Interviewer: The target is the endolytic peptidoglycan transglycosylase RlpA from Pseudomonadota.

Target sequence: MATHRVLLWGVLMPALWLAGCATRAPVPVPAVPPAAERTDPREIERGIGSWYGDGFQGRKTASGETFDPNALTAAHRTLPFGTLVRVRNPANGQEVVVRINDRGPHIGGRVIDLSRAAATRIGLLRAGVAPVILLRD

Starting minibinder: SEAEARAEQLRILRRELRISQRALEVLESEYRHGLLRPGRYRDAAHEIEFLRIHIEDFRERIREVEAA

In silico complex, binder last:
């Protein structure tokens, strides 16, 4: 009874199962344009965001930490220290999660000040200030 | 355009500078004269320092964009 060996050899000839996906050229994925996000049910607040400049180096945050421009942290008026907040830049759709460790800004319309690292991740650094959306993480 | 984006950047920075300056003036006066609500004094010194530093940051950013 030699039927098993013949079937095994014949099946290996059509390596189409191994290369089935590879026989088709990859379809170019269109660049997804920055899209206006629909209202996200996780949204806490939206307004103007900025980031900590060089003048804040070496200062203590309101939580008592030394400000670290390379940590993913932010100032918020009321969220408990340690709260994780997702910050979206609606202009480019980029997001970053930050930990609240400071208080401020205490000005209507301004909702958050980001560390330099956080601002860089969402393309806010070049803008200096920009609209942002705050989301529950 | 790049020119429109730059003009919008300056407009927002100048607006935020003016708002911060007015807020600092009011807060410093209220602090000095004991006019803050009791719940505000705990953080008022931090808030004043925060505003002063941020005002200087906005001035520097504006100068850099204008001088480029």
């Amino acid at each position: 009874m030699a039927t098993h060996r013949v079937l095994l050899w014949g099946v290996l000839m059509p390596a189409l199962w191994l290369a089935g996906c590879a026989t088709r050229a990859p379809v170019p994925v269109p660049a997804v344009p920055p899209a206006a996000e629909r209202t996200d049910p996780r949204e806490i607040e939206r307004g103007i965001g900025s980031w900590y400049g060089d003048g804040f180096q070496g200062r203590k945050t309101a939580s008592g930490e030394t400000f670290d421009p390379n940590a993913l942290t932010a100032a918020h008026r009321t969220l408990p220290f340690g709260t994780l907040v997702r910050v979206r830049n609606p202009a480019n759709g980029q997001e970053v999660v930050v930990r609240i460790n400071d208080r401020g800004p205490h000005i209507g319309g301004r909702v958050i000040d980001l560390s330099r690292a956080a601002a860089t991740r969402i393309g806010l650094l070049r803008a200096g200030v920009a609209p942002v959306i705050l989301l529950r993480d | 355009s790049e020119a429109e984006a730059r003009a919008e950047q300056l407009r927002i920075l100048r607006r935020e500078l003016r708002i911060s300056q007015r807020a600092l003036e009011v807060l410093e006066s209220e602090y000095r004269h004991g006019l803050l609500r009791p719940g505000r004094y705990r953080d008022a010194a931090h808030e004043i320092e925060f505003l002063r530093i941020h005002i200087e940051d906005f001035r520097e950013r504006i100068r850099e964009v204008e001088a480029a």

Designer: All structures and changes in binding here are predictions, not measurements.

Interviewer: What happens to binding when the binder carries E47A?

Designer: It probably stays level. Alanine rests against target H106 as glutamate does, suggesting that the negative charge adds little. The starting design remains the parent, the best so far, on which the next trial builds.

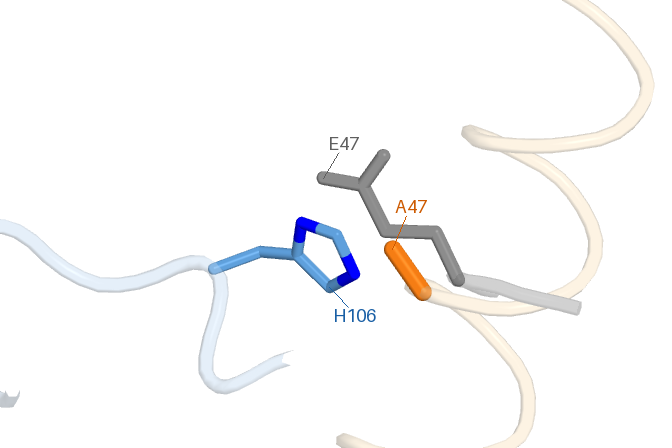
E47A beside target H106, with the old side chain gray, the new one orange and target residues blue. Each close-up shows one of several predicted models, with close polar atoms joined by dashes; the text follows the consensus of the predictions, so the two can differ.

Interviewer: Should I expect E16L to boost binding?

Designer: No, expect a decline. On the binder's first helix, E16 forms a salt bridge and a backbone hydrogen bond with target R110. The variant's placement is uncertain, but leucine cannot supply that charge pairing. E16 stays.

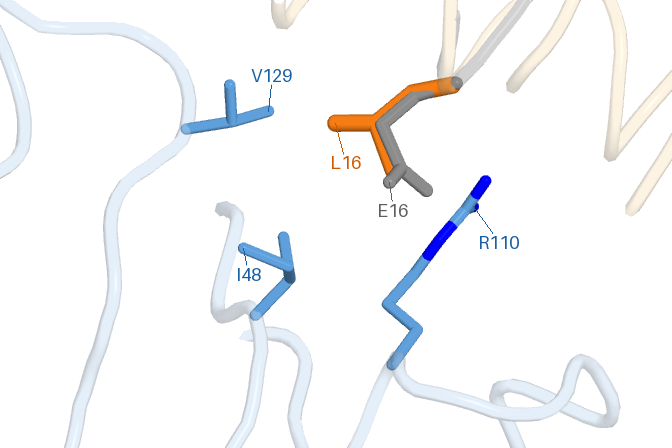
E16L overlaid on the parent's pose, near target I48, R110 and V129.

Interviewer: Is E16R favourable or unfavourable?

Designer: Strongly unfavourable in the prediction. No reliable pose emerges, but trading attraction to target R110 for repulsion could explain why arginine fares worse than leucine.

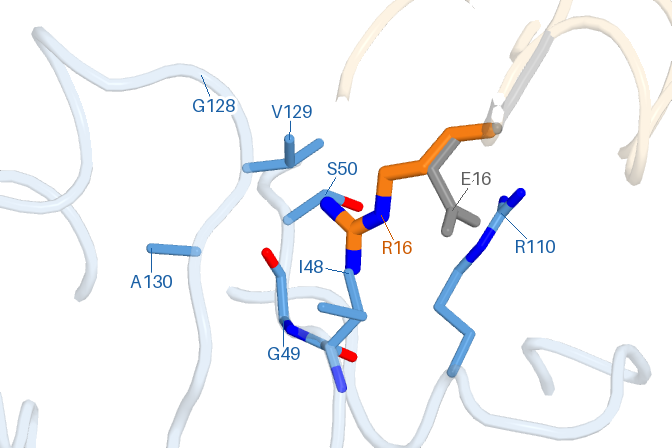
E16R overlaid on the parent's pose, near target S50, R110 and V129.

Interviewer: What does E16H+F58Y do to affinity?

Designer: It is predicted to reduce it. Histidine likely forfeits the salt bridge, while tyrosine adds a hydroxyl where F58, on the binder's second helix, meets target R110 and V129. The pose is unresolved, and either replacement could be responsible.

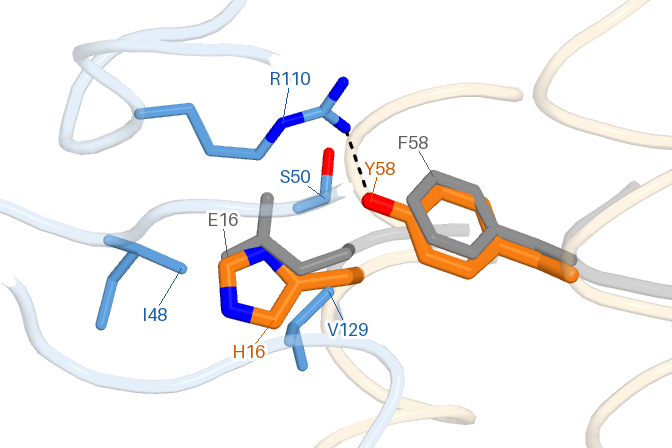
E16H+F58Y with target I48, S50, R110 and V129.

Interviewer: Tighter or looser binding after L51F+F58Q?

Designer: Much looser, as modelled. In the parent, L51 touches target I107, and F58 covers target R110 and V129. Extra bulk at 51 or polarity at 58 might spoil this packing, though the new geometry is uncertain.

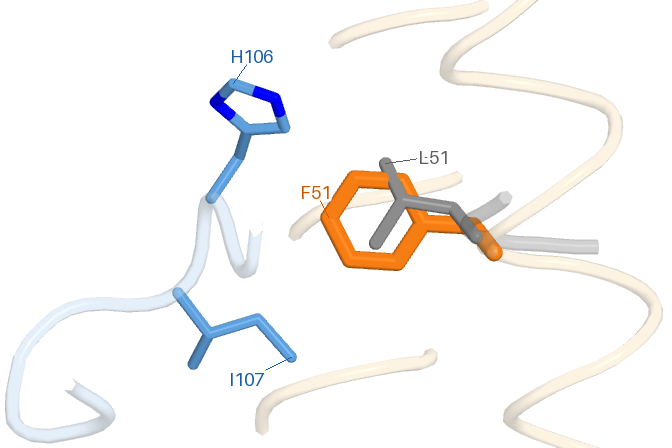
L51F with target H106 and I107.

Interviewer: What happens with F58K alone?

Designer: Binding probably deteriorates. There is no dependable pose, but lysine removes the ring lying against target V129 and R110 and may bring positive charge near that arginine. F58 stays.

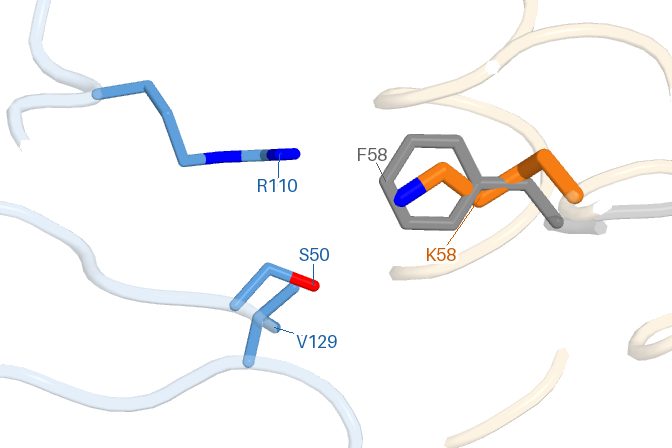
F58K with target S50, R110 and V129.

Interviewer: Should I expect a boost from L13K+I53E?

Designer: No, expect a steep decline. Binder L13 contacts target V129, while binder I53 lies across target G55, F56 and R59. Both become charged, and burying charge is costly. That is a plausible cause, though the pose is unsettled and their effects cannot be separated.

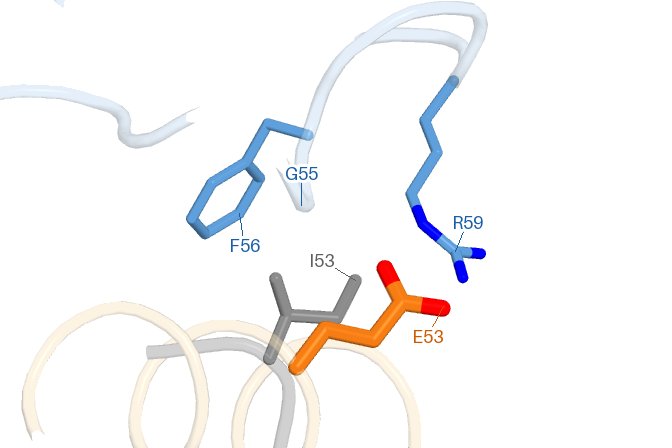
I53E overlaid on the parent's pose, near target G55, F56 and R59.

Interviewer: Is E49R favourable for binding?

Designer: It looks unfavourable. Binder E49 forms a salt bridge with target R59. The variant cannot be placed reliably, but reversing the charge presumably sets two arginines against each other.

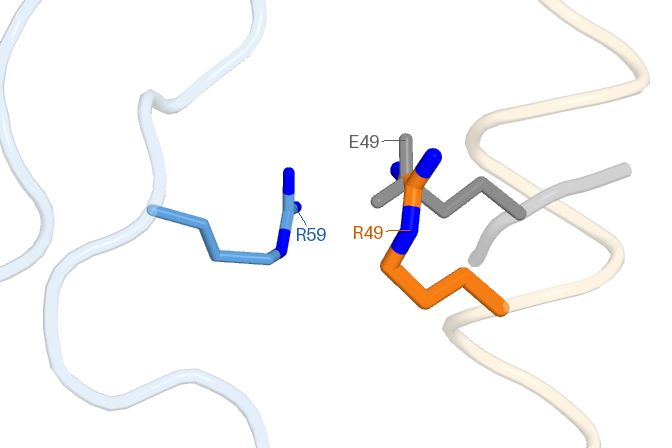
E49R with target R59.

Interviewer: What does Q9R do to affinity?

Designer: It leaves predicted affinity about the same. Binder Q9 hydrogen-bonds to the backbone of target R126 and A127. Arginine gives up those bonds and sits near the like charge of R126, so the bonds seem dispensable here. The parent is still the starting design.

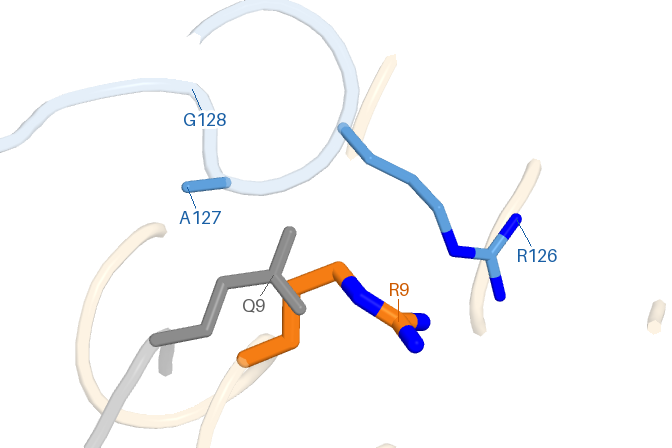
Q9R with target R126, A127 and G128.

Interviewer: Tighter or looser after F50L+H54R?

Designer: Probably looser. Binder F50 contacts target Y52, F56 and D113, while binder H54 touches F56 and hydrogen-bonds to D113. Arginine may be too long to preserve that bond, but without a trustworthy pose or separate trials, neither replacement takes the blame.

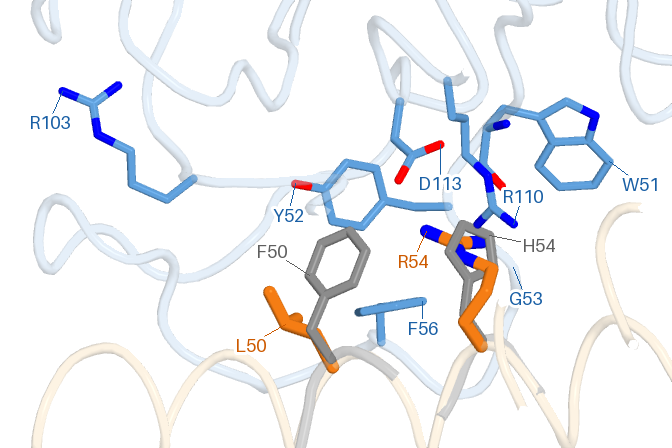
F50L+H54R overlaid on the parent's pose, near target Y52, F56 and D113.

Interviewer: What happens when the binder carries F50V?

Designer: Binding probably improves, and this becomes the parent. Valine keeps contact with target F56 but leaves Y52 and D113, and binder H54 also loses contact with F56. Those losses do not explain the gain; perhaps the ring crowds a partly polar site where a compact side chain fits more easily.

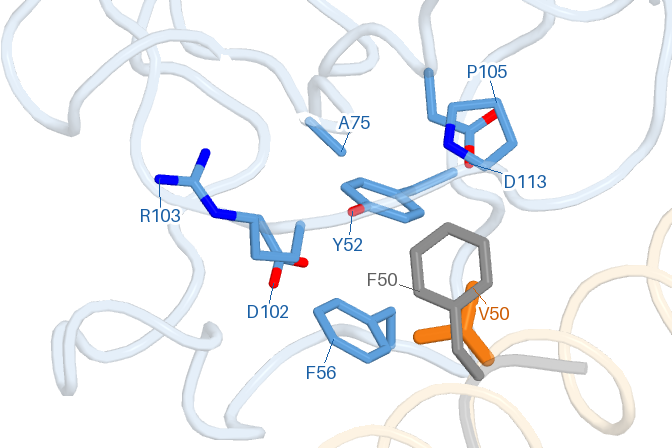
F50V with target Y52, F56, D102 and D113.

Interviewer: Should I expect F58L to boost binding?

Designer: No, expect a large decline. Leucine is still hydrophobic, so the surface formed by target R110 and V129 may need phenylalanine's broad, flat ring. The variant's own contacts are uncertain.

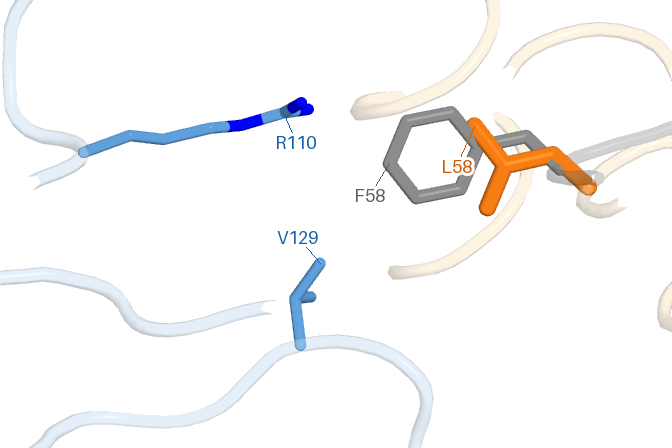
F58L with target R110 and V129.

Interviewer: Is S20R+R37S favourable or unfavourable?

Designer: Favourable, by prediction, and both replacements enter the parent. Binder position 20 trades a hydrogen bond with target R110 for packing against target I107, despite the like charge of R110 nearby. Position 37, in the binder's loop, makes no lasting target contact either way. Meanwhile binder R61 shifts its packing and hydrogen bonding from target R126 to W51, and binder L51 leaves I107. Arginine's long stem may suit I107, but neither replacement can be credited alone.

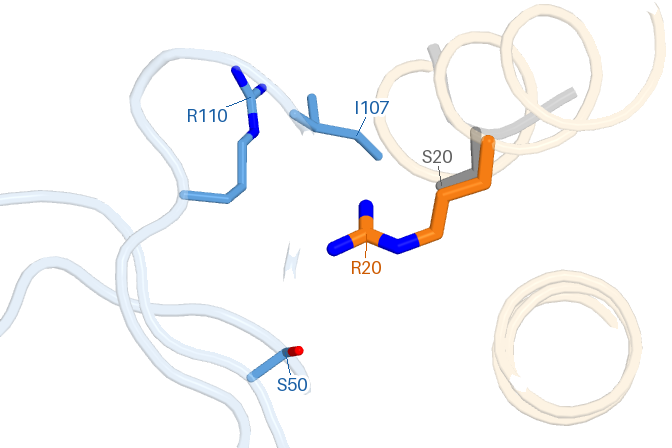
S20R with target S50, I107 and R110.

Interviewer: What does V50F do to affinity in this parent?

Designer: It reduces computed affinity. The ring regains target Y52 and D113, but binder H46, E49 and H54 lose their packing against target T61, R59 and Y52, respectively. This fits the idea that bulk here disturbs its neighbours. V50 stays.

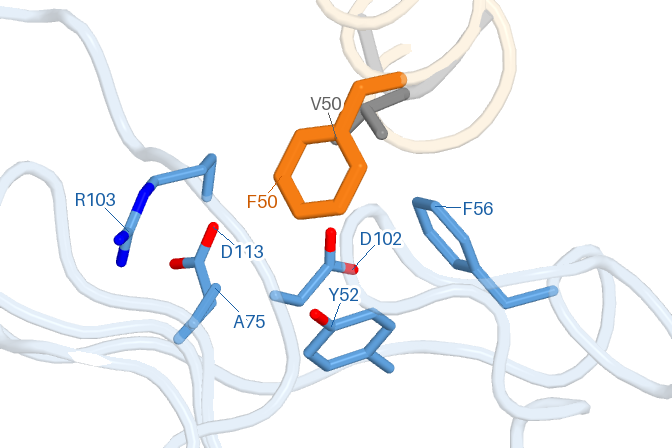
V50F with target Y52, F56, D102 and D113.

Interviewer: Tighter or looser after E49P?

Designer: Far looser is the prediction, with no clear bound arrangement. Proline removes the charge that pairs with target R59. Lacking a backbone amide hydrogen, it probably also distorts the binder's second helix.

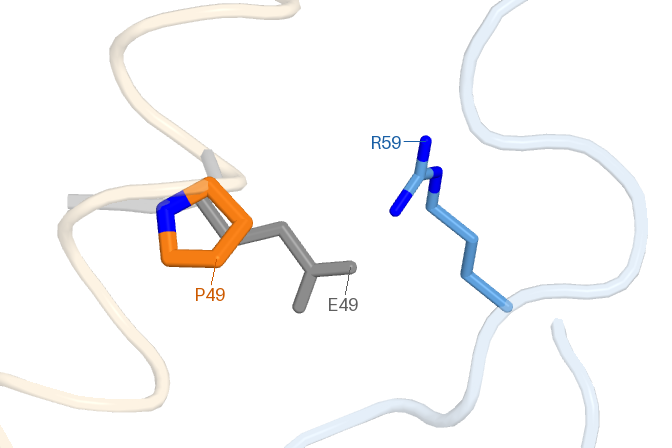
E49P overlaid on the parent's pose, near target R59.

Interviewer: What happens to binding with E47K?

Designer: It probably deteriorates sharply. Binder E47 leans on target H106, and lysine's placement is unresolved. Since alanine is tolerated in the starting design, the added positive charge or length is a likelier cause than the missing acid.

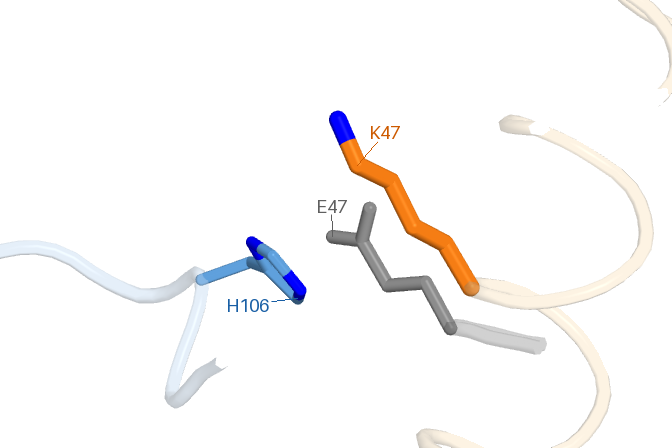
E47K with target H106.

Interviewer: Should I expect a boost from E47T+I53V?

Designer: No, expect a major decline. Threonine gains a hydrogen bond to target H106, while valine keeps target G55 and F56 but exchanges R59 for G53. Binder R20 gains a hydrogen bond to target S50, yet binder H54 loses its bond to target D113. The losses may outweigh the gains, though each replacement's share is unknown.

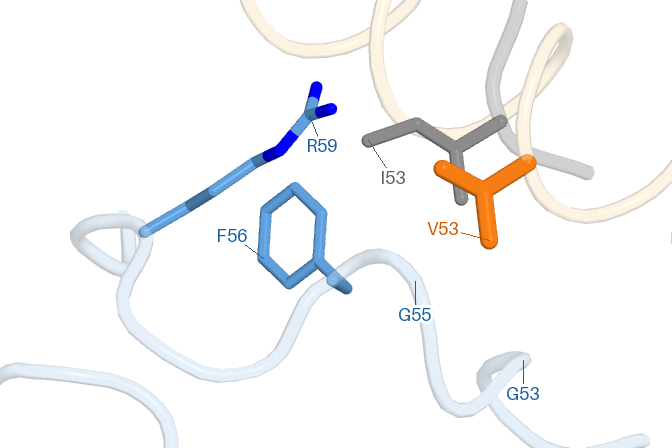
I53V with target G53, G55, F56 and R59.

Interviewer: Is L13A favourable or unfavourable?

Designer: It looks very unfavourable. In this parent, L13 only grazes target A127 and G128; alanine makes no stable contact, and binder Q9 loses its hydrogen bond to the backbone of target R126. These contacts hardly explain so large a drop. Leucine may help position the first helix, and it stays.

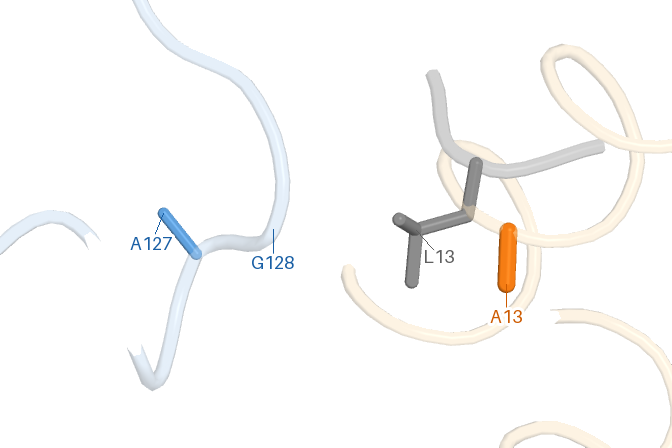
L13A with target A127 and G128.

Interviewer: What does I19D do to affinity?

Designer: It is expected to raise it, and the replacement is kept. Position 19, on the binder's first helix, gives up packing against target I107 for a salt bridge with target R110, while binder H46 gains contact with target A62. The acid may also offset the positive charges of binder R15 and R20 near R110.

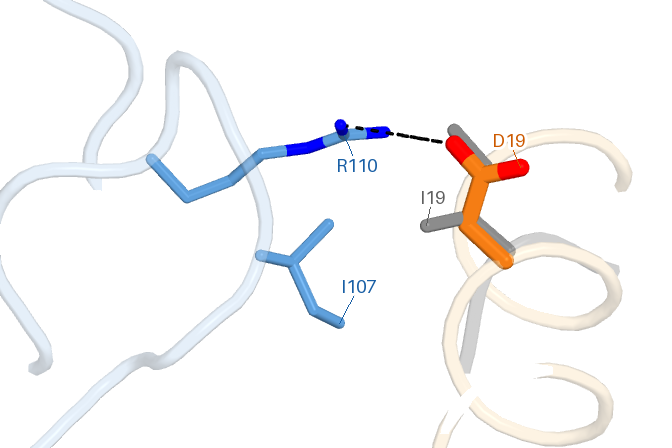
I19D with target I107 and R110.

Interviewer: Which design ranks best overall?

Designer: The one carrying I19D+S20R+R37S+F50V, predicted to bind far better than the start.

Final sequence: SEAEARAEQLRILRRELRDRQRALEVLESEYRHGLLSPGRYRDAAHEIEVLRIHIEDFRERIREVEAA

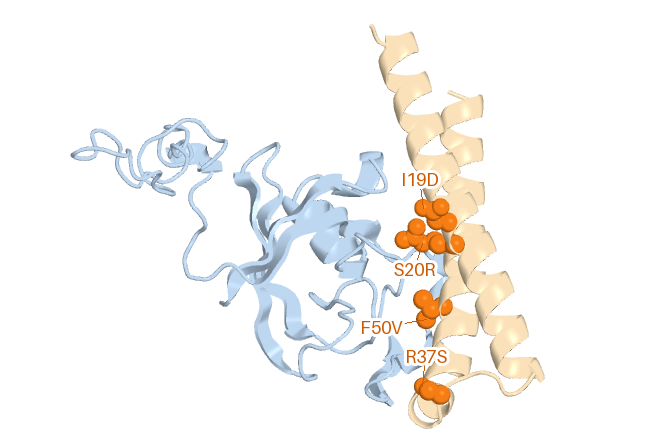
The final complex, with the target pale blue, the binder pale orange and side chains that differ from the start as orange spheres.

Interviewer: What does this target want from a binder?

Designer: The predictions favour acids facing its arginines: binder E16 and D19 at target R110, and binder E49 at target R59. They also favour nonpolar side chains sized to each site: phenylalanine at 58 against target V129, compact valine at 50 against target F56, leucine at 13, and probably isoleucine at 53, which is only changed in pairs.

Around these, the modelled binder uses R20 and A23 to cover target I107. Its polar side chains supply hydrogen bonds: H46 to target D102, H54 to target D113, D57 to the backbone of target G53, and R61 to the backbone of target W51 and G128.

The predictions argue against positive charge at binder positions 16, 47, 49 and 58, leucine at 16 or 58, a bulky ring at 50, alanine at 13, and proline within the helix at 49.